# Tuning a nanobody against ribosome hibernation promoting factor

The target was ribosome hibernation promoting factor from Betaproteobacteria.

Target sequence: MDITITGQNIEITEALESLIHEKFNKITRHFENITDVKFILKTENHNHIAECKLHLMHSEIFSDASGSDMYKVIDDLIHKIDRQVIKIKEKTKDHHQSEGVVRKHNQ

Starting nanobody, numbered sequentially along the chain: QVQLVESGGGLVQAEGSLRLSCLVSGDITSDGAIGWYRQAPGKQREFVARILRGTIRSYADSVRGRFTISKDNSKKTLYLQMGSLQPEDTAVYYCRLTDRGEYWGQGTQVTVSS

Computed backbone of the complex, before any changes:
């Protein structure tokens, strides 16, 4: 899995790279089918925008976020992506027809 | 002692390609950032591309889509594949490593003629 970060009207600093690495690892710890990840970070008239495209085996996820603080924007974006991958996991699990009902009760 | 030695620079015509190499020697970790910077005459040194912890690649807007950074851990060599070169890419290109300190190479000249 490769992560690529490109800036538009913004310098990609090591601090931003480290933040993305740290936050995205939370996704990769529970979701393994990511083949490629691209981030684009932008600045437009005091507005910070971050976009992410994930390529999966048979699909892709795209999301973005914006705001006045790029660090918060990245955090929001990663959270959105994480929720989308969770939805994909739940959809796949539902198609397997109530596998392990006992496990879901945790009792 | 950490040392960085760049090579692969030279004279090339516009729209041409070059591949720069940076040989890394010394006692380094895998947690650092290694990349390329460039400085044209009369300008400030600017970021070109970087690899963080071997997995995250970042590019300046000015080289997006034209340059590719990579490394070969077995050869301890960082590469910059430069395509679609233009006269404004003319500069001294420096390899930079941040790993328990900051290290720079001596630079390699890239000259793009029109």
């Amino acid at each position: 899995m490769d992560i690529t970060i490109t800036g538009q009207n913004i310098e990609i600093t090591e601090a931003l790279e480290s933040l993305i690495h740290e936050k995205f690892n939370k996704i990769t710890r529970h979701f393994e089918n990511i083949t490629d990840v691209k981030f684009i970070l932008k600045t437009e008239n005091h507005n910070h925008i971050a976009e992410c495209k994930l390529h999966l085996m048979h699909s892709e996820i795209f999301s973005d976020a914006s705001g006045s603080d790029m660090y918060k924007v990245i955090d929001d974006l990663i959270h959105k992506i994480d929720r989308q991958v969770i939805k994909i996991k739940e959809k796949t699990k539902d198609h397997h027809q109530s596998e392990g009902v006992v496990r879901k009760h945790n009792q | 002692q950490v040392q960085l030695v760049e090579s692969g620079g030279g004279l090339v015509q516009a729209e041409g390609s070059l591949r720069l190499s940076c040989l890394v020697s010394g006692d380094i970790t895998s947690d650092g950032a290694i990349g390329w910077y460039r400085q044209a005459p009369g300008k400030q040194r600017e970021f070109v591309a970087r690899i963080l912890r071997g997995t995250i690649r970042s590019y300046a807007d000015s080289v997006r889509g034209r340059f590719t950074i990579s490394k070969d851990n077995s050869k301890k060599t960082l590469y910059l594949q430069m395509g679609s070169l233009q006269p404004e890419d003319t500069a001294v290109y420096y390899c930079r490593l941040t790993d328990r300190g900051e290290y720079w190479g001596q630079g390699t000249q890239v000259t793009v003629s029109s």

All structures and binding effects described here were predicted by computation, and none was measured.

## 1. R50H/L52G/I56T

Judged against the starting nanobody, the first reference, the R50H/L52G/I56T variant's predicted hold on the target was looser. All three swaps lay in the binder's CDR2 loop. R50 had formed a salt bridge with target E17 and a hydrogen bond to the backbone of target I12. L52 had rested against target E17 and S18, and I56 against target I3, I5 and H21.

Each replacement was smaller, which plausibly cost both charge pairing and buried surface. The variant could not be placed reliably on the target, and the swaps were set aside without any one being singled out.

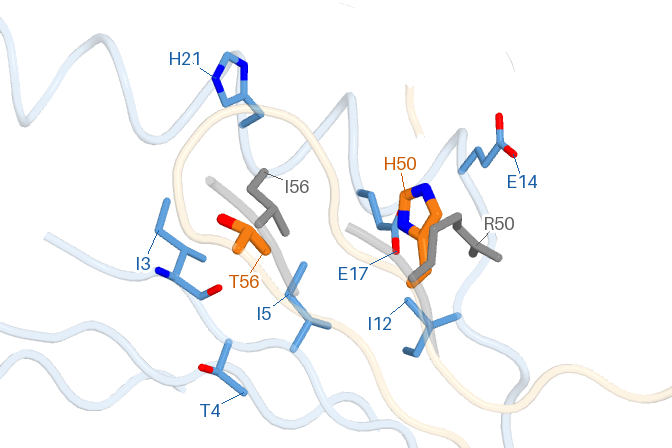
I56T and R50H, laid onto the reference pose near target I3, I5, I12, E14, E17 and H21, with old side chains gray, new ones orange and target residues blue. Throughout, dashed lines are the polar contacts of just the one model drawn; the description keeps to bonds found in a majority of the models.

## 2. G54N/T55I/R57K

In the model, G54N/T55I/R57K appeared to leave the nanobody better at binding. Within CDR2, position 54 made no lasting contact before or after. T55 had shared a backbone hydrogen bond with target I3, whereas I55 leaned against target H21. K57 gave up the arginine's salt bridge with target D2 but kept its backbone hydrogen bonds to target I3 and I5.

The D2 salt bridge therefore seemed dispensable, although the contacts did not clearly explain the gain. All three swaps entered the new reference.

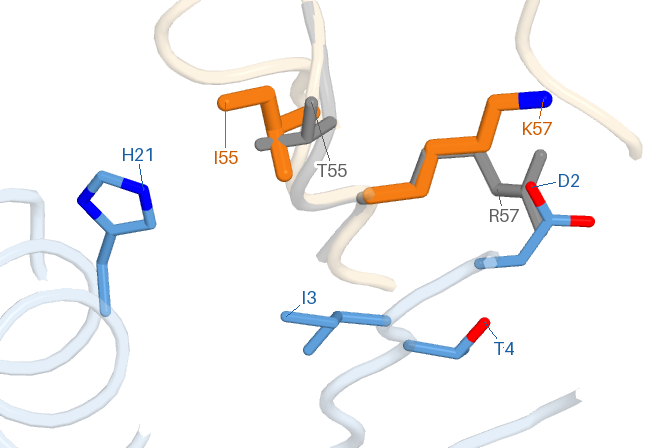
R57K and T55I with target D2, I3, T4 and H21.

## 3. S58Y

Next came S58Y, which sharply worsened predicted binding. The binder's S58 had nestled against target I5 and I12 while hydrogen-bonding to target E17. Tyrosine also carries a hydroxyl, but at the far end of a large ring, and it probably could not fit where the serine sat. No dependable binding mode emerged, and serine stayed.

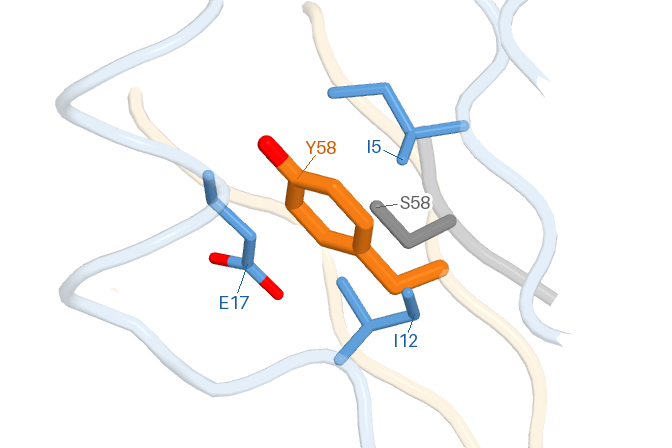
S58Y with target I5, I12 and E17.

## 4. S58E

The computed effect of S58E on binding, relative to the reference, was a large reduction, and the complex was left poorly defined. Glutamate replaced a hydrogen-bond donor with a negative charge beside the equally negative target E17. Repulsion may have contributed, but the neutral tyrosine had also fared badly, so lack of room was the simpler shared explanation. The swap was dropped.

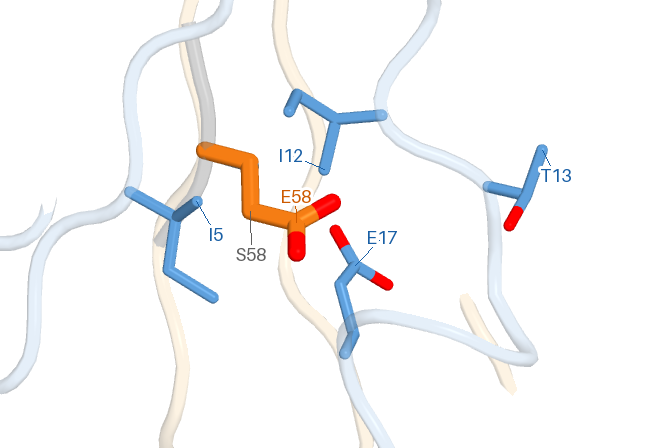
S58E, laid onto the reference pose, with target I5, I12, T13 and E17.

## 5. R53F

R53F was predicted to make a much worse binder, with no settled position on the target. In the reference, R53 of CDR2 only grazed target H21, so the contacts did little to explain a loss this large. Arginine's flexibility, or its positive charge near an acidic helix, may have supplied something that a rigid, neutral ring could not. R53 was retained.

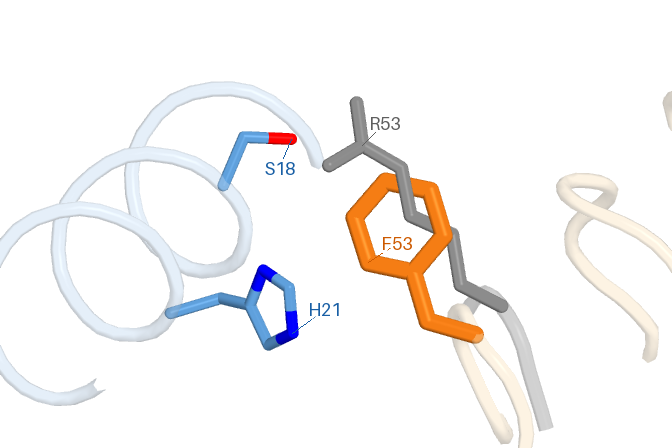
R53F with target S18 and H21.

## 6. R50G/I56D/S58L

Predicted affinity following R50G/I56D/S58L turned out far lower. Glycine removed the side chain that had engaged target I12, E14 and E17. Aspartate brought a charge to the spot where isoleucine had met the nonpolar target I3 and I5, and leucine had no hydroxyl to offer target E17. Any of these could have unsettled the complex, which was no longer modelled with confidence. None was kept.

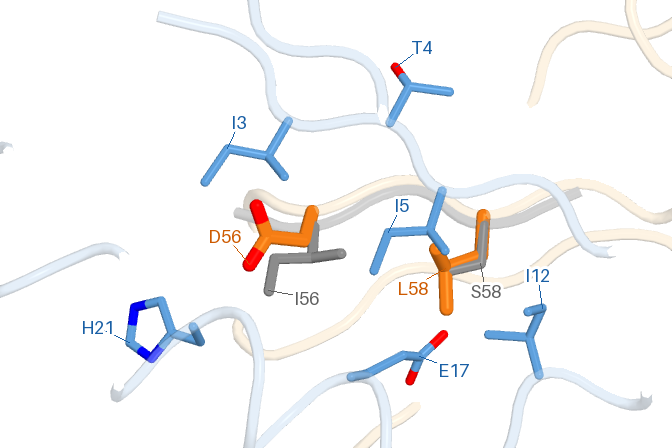
I56D and S58L, laid onto the reference pose, with target I3, I5, I12, E17 and H21.

## 7. R50H/Y59F

Compared with the reference, the R50H/Y59F variant's modelled grip was much looser and its placement uncertain. The binder's Y59 had lain against target T4 and made backbone hydrogen bonds to target I5 and G7, all of which phenylalanine could in principle preserve. Histidine, shorter than arginine and mostly neutral, was a poor substitute in the salt bridge to target E17. That made R50H the likelier cause, though it was not tested alone. The reference stood.

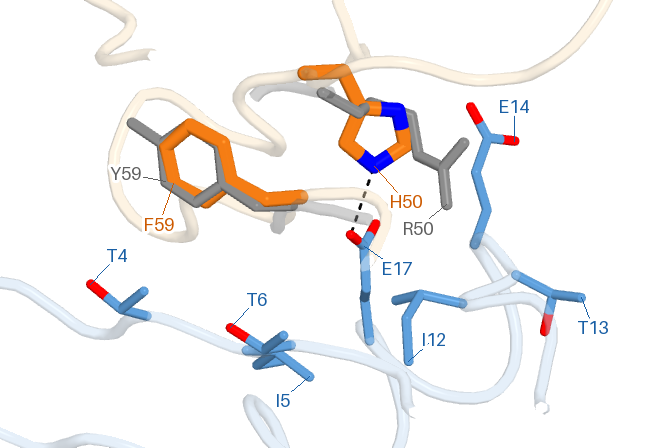
Y59F and R50H with target T4, I5, I12, E14 and E17.

## 8. L52P/R96H

In the calculations, L52P/R96H appeared to leave the nanobody far worse at binding, without a credible bound arrangement. The binder's L52 had touched target E17, while R96 in CDR3 had formed a salt bridge with target E14. Proline restricts the backbone and may have distorted CDR2, and histidine probably weakened the charge pairing. The two effects could not be separated, and both swaps were discarded.

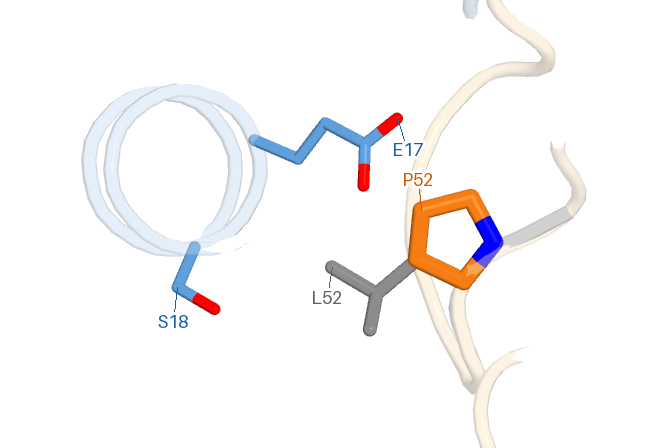
L52P, laid onto the reference pose, with target E17 and S18.

## 9. R53T

R53T worsened predicted binding, though less severely than phenylalanine had at the same position. The arginine's light touch on target H21 disappeared, and threonine found no consistent partner. Since a small polar residue and a large aromatic one had both fallen short, the binder probably benefited from arginine's reach or charge. Arginine again remained.

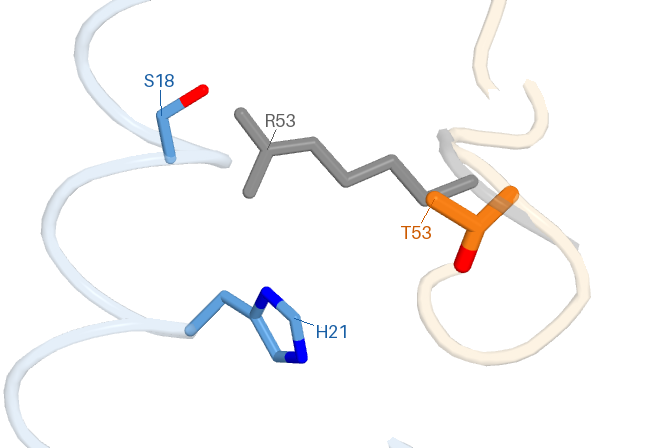
R53T with target S18 and H21.

## 10. R50K/R53Y/Y59H

The predicted effect of R50K/R53Y/Y59H was a steep reduction in binding, with no trustworthy model of the complex. Lysine preserved the charge at binder position 50 but lacked arginine's broad guanidinium group, which can serve target E17 and the I12 backbone at once. Histidine offered target T4 a smaller ring.

Tyrosine at 53 resembled the phenylalanine that had already been costly alone, so this step could not show whether lysine would suffice at 50. The swaps were not adopted.

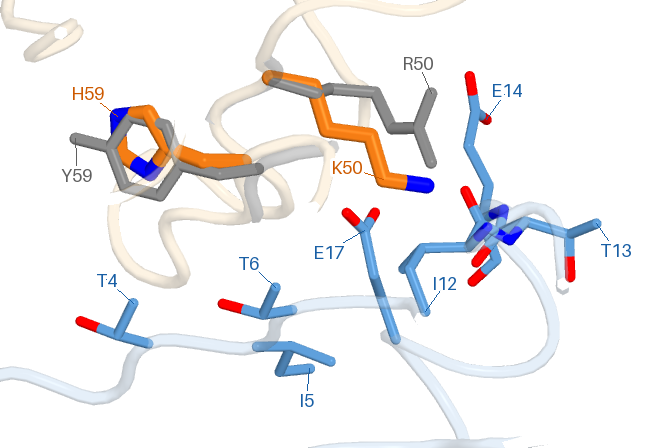
R50K and Y59H, laid onto the reference pose, with target T4, I5, I12, E14 and E17.

## 11. A33H/I56Y

A33H/I56Y was predicted to make a better binder. In CDR1, A33 had merely touched target E14. H33 lay against target E14 and E17 and hydrogen-bonded to the E14 backbone, E17 and S18, as suited a polar ring facing a polar helix surface. In CDR2, Y56 kept the isoleucine's contacts with target I3 and H21 and exchanged I5 for I20, reaching further onto the helix.

Nearby, the binder's R53 settled against target H21, I55 shifted from H21 to target I3, and Y59 lost its backbone bond to target G7. Either swap could have driven the gain, and both were carried into the new reference.

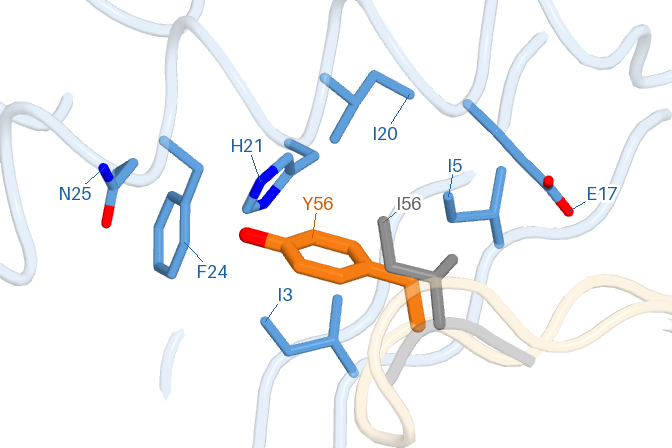
I56Y with target I3, I5, I20, H21 and F24.

## 12. Y56F/Y59L

Computed affinity following Y56F/Y59L came out lower. F56 touched the same target residues as the tyrosine, namely I3, I20 and H21. L59 kept the backbone bond to target I5 but no longer covered target T4. Elsewhere, the binder's L52 lost contact with target E17, and R53 lost a hydrogen bond to target H21.

The missing hydroxyl at 56, the missing ring at 59, or both may have loosened the loop's fit. Both tyrosines stayed.

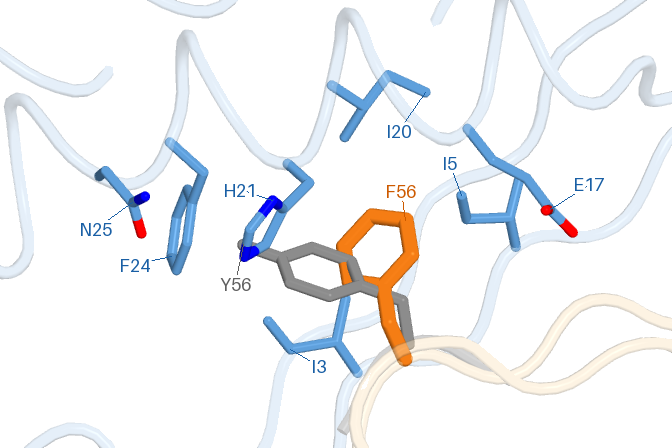
Y56F with target I3, I5, I20, H21 and F24.

## 13. T98H

Measured only against the reference model, the T98H variant's predicted hold was far looser, and its orientation was unresolved. T98 in CDR3 had sat against target E14 and hydrogen-bonded to it. Histidine can also donate such a bond, but with different reach and geometry. With the binder's H33, R50 and R96 already gathered around that glutamate, a compact hydroxyl was probably the better fit. Threonine was kept.

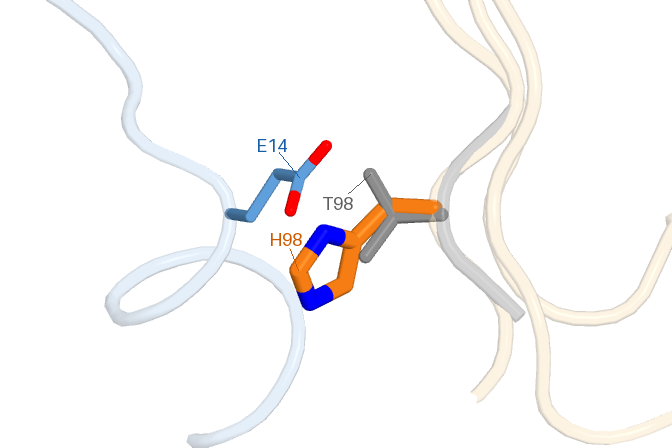
T98H, laid onto the reference pose, with target E14.

## 14. R50H/I55W/Y56L

In the model, R50H/I55W/Y56L appeared to leave the nanobody much worse at binding, and no convincing complex formed. The binder's R50 by then made salt bridges with both target E14 and E17, which histidine was unlikely to sustain. Tryptophan added bulk where I55 touched target I3 and bonded to its backbone. Leucine removed the ring that had spanned target I3, I20 and H21. The loss could not be assigned to one swap, and all were rejected.

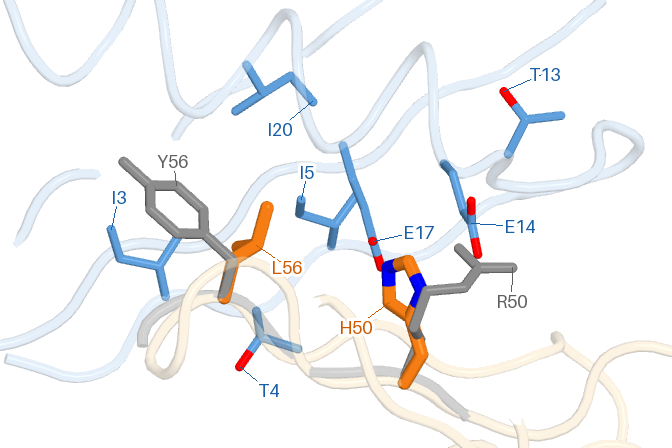
Y56L and R50H, laid onto the reference pose, with target I3, I5, E14, E17 and I20.

## 15. S58N/Y59V

The pair S58N/Y59V greatly worsened predicted binding and left the binding mode in doubt. Asparagine could still donate a hydrogen bond to target E17, but like every replacement tried at binder position 58, it was larger than the serine tucked beside target I12. Valine suits an extended backbone, yet had less surface than tyrosine to lay over target T4. Either change may have mattered, and the reference was unchanged.

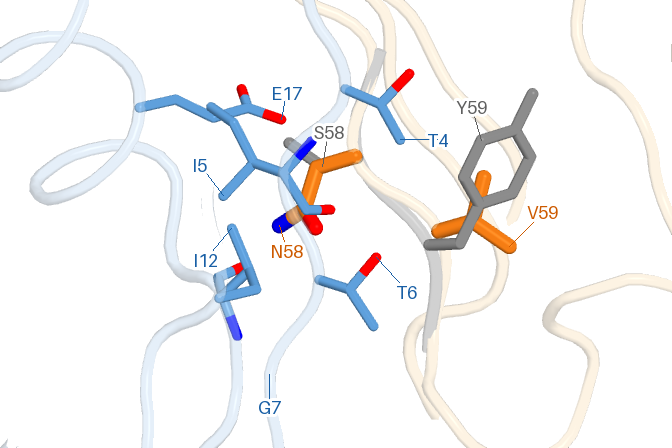
S58N and Y59V, laid onto the reference pose, with target T4, I5, I12 and E17.

## 16. Y56N

The modelled effect of Y56N on binding was a large reduction, and the nanobody no longer docked consistently. The tyrosine had bridged target I3 on the strand and I20 and H21 on the helix. Asparagine was shorter and more polar, so it probably left this largely hydrophobic patch poorly covered. As a lone swap, it pointed directly to the value of nonpolar bulk at 56, and tyrosine remained.

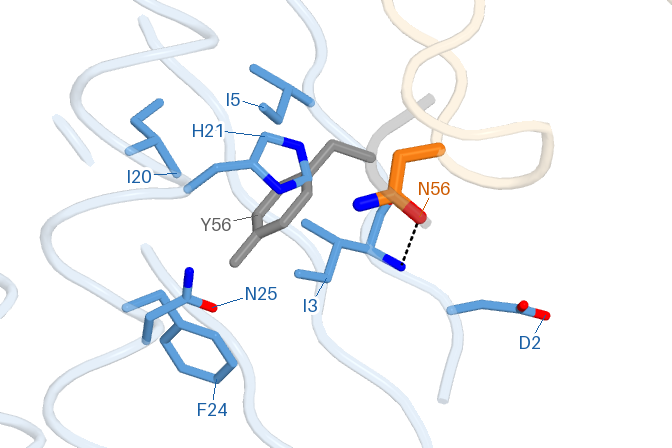
Y56N with target I3, I5, I20, H21 and F24.

## 17. L52F

L52F was predicted to make a far better binder. The leucine in CDR2 had touched target E17 and H21, and phenylalanine kept both while adding target S18. Its broad, flat ring probably covered this stretch of helix more fully. The gain came even though the binder's I55 stopped resting against target I3, and S58 against target E17, while their hydrogen bonds persisted. This variant became the reference.

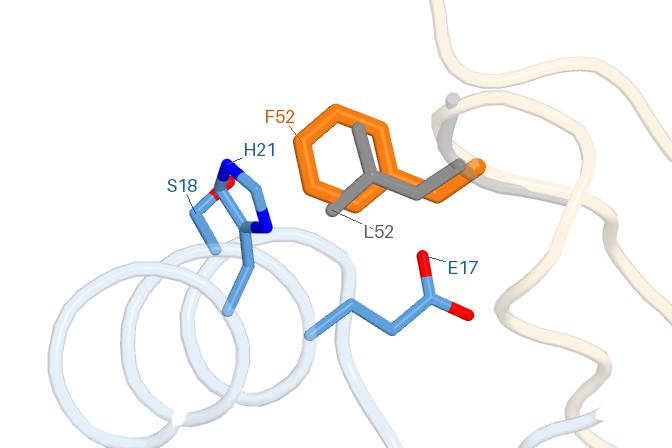
L52F with target E17, S18 and H21.

## 18. F52L/T98A

Predicted affinity following F52L/T98A turned out much lower. Leucine gave back the ring that had covered target E17, S18 and H21, and alanine removed the hydroxyl bonded to target E14.

This variant could not be positioned with any assurance, whereas the step 11 design, which differed from it only in having T98, had a defined pose. That comparison suggested the threonine mattered in its own right. Neither swap was kept.

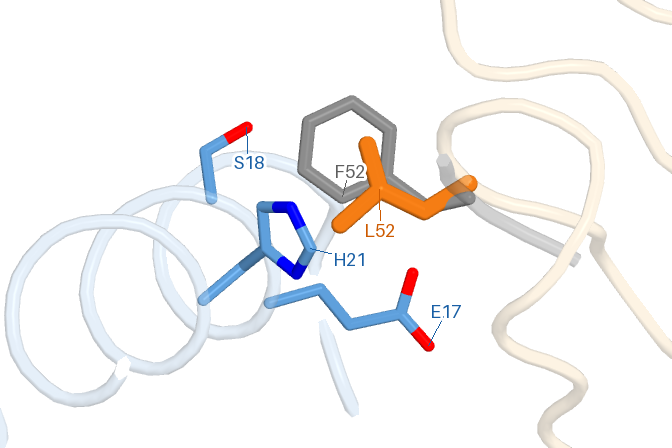
F52L with target E17, S18 and H21.

## 19. Y56E

Judged against the reference, the Y56E variant's computed hold was much looser, with no reliable pose. The binder's Y56 had lain against target I3 and H21 and had also come to hydrogen-bond with H21. Glutamate removed the ring and brought a charge to a largely nonpolar site. As with asparagine, the likely cost was lost hydrophobic cover, and the swap was dropped.

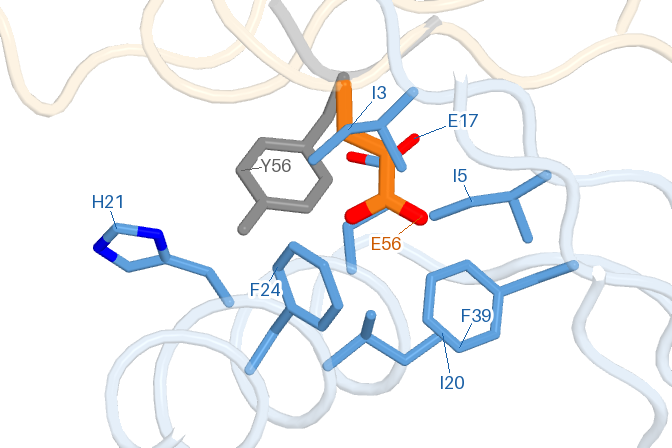
Y56E, laid onto the reference pose, with target I3, I5, I20, H21 and F24.

## The resulting design

The best design overall was that of step 17, carrying A33H/L52F/G54N/T55I/I56Y/R57K. It was predicted to bind far better than the starting nanobody, and its interface was modelled with confidence.

Final sequence: QVQLVESGGGLVQAEGSLRLSCLVSGDITSDGHIGWYRQAPGKQREFVARIFRNIYKSYADSVRGRFTISKDNSKKTLYLQMGSLQPEDTAVYYCRLTDRGEYWGQGTQVTVSS

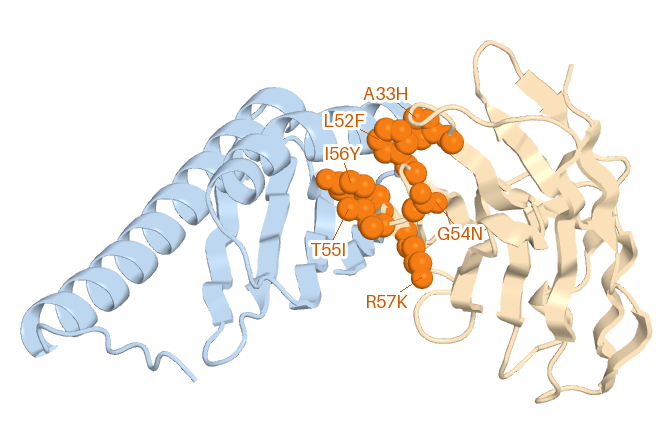
The whole final complex, with the target pale blue, the binder pale orange and the side chains that differ from the start as orange spheres.

## What the target asked of a binder

The predictions favored a CDR2 that paired its backbone with the target's strand, with binder residues 55, 57 and 59 bonding to target I3 and I5. Tyrosine at 59 also covered target T4, whereas a salt bridge from 57 to target D2 appeared optional.

Around the acidic target E14 and E17, the best models placed positive charges and hydrogen-bond donors: arginine at binder positions 50 and 96, histidine at 33, and small hydroxyl side chains at 58 and 98. Near target H21 they favored aromatic rings, with phenylalanine at 52 giving the clearest single gain and tyrosine at 56 reaching across to target I3. Arginine was preferred at 53.

The predictions argued against enlarging S58, replacing R53 or T98, and putting a small polar or acidic residue at 56. Every variant that altered R50 or R96 was also predicted to bind worse, although those swaps were only tried alongside others.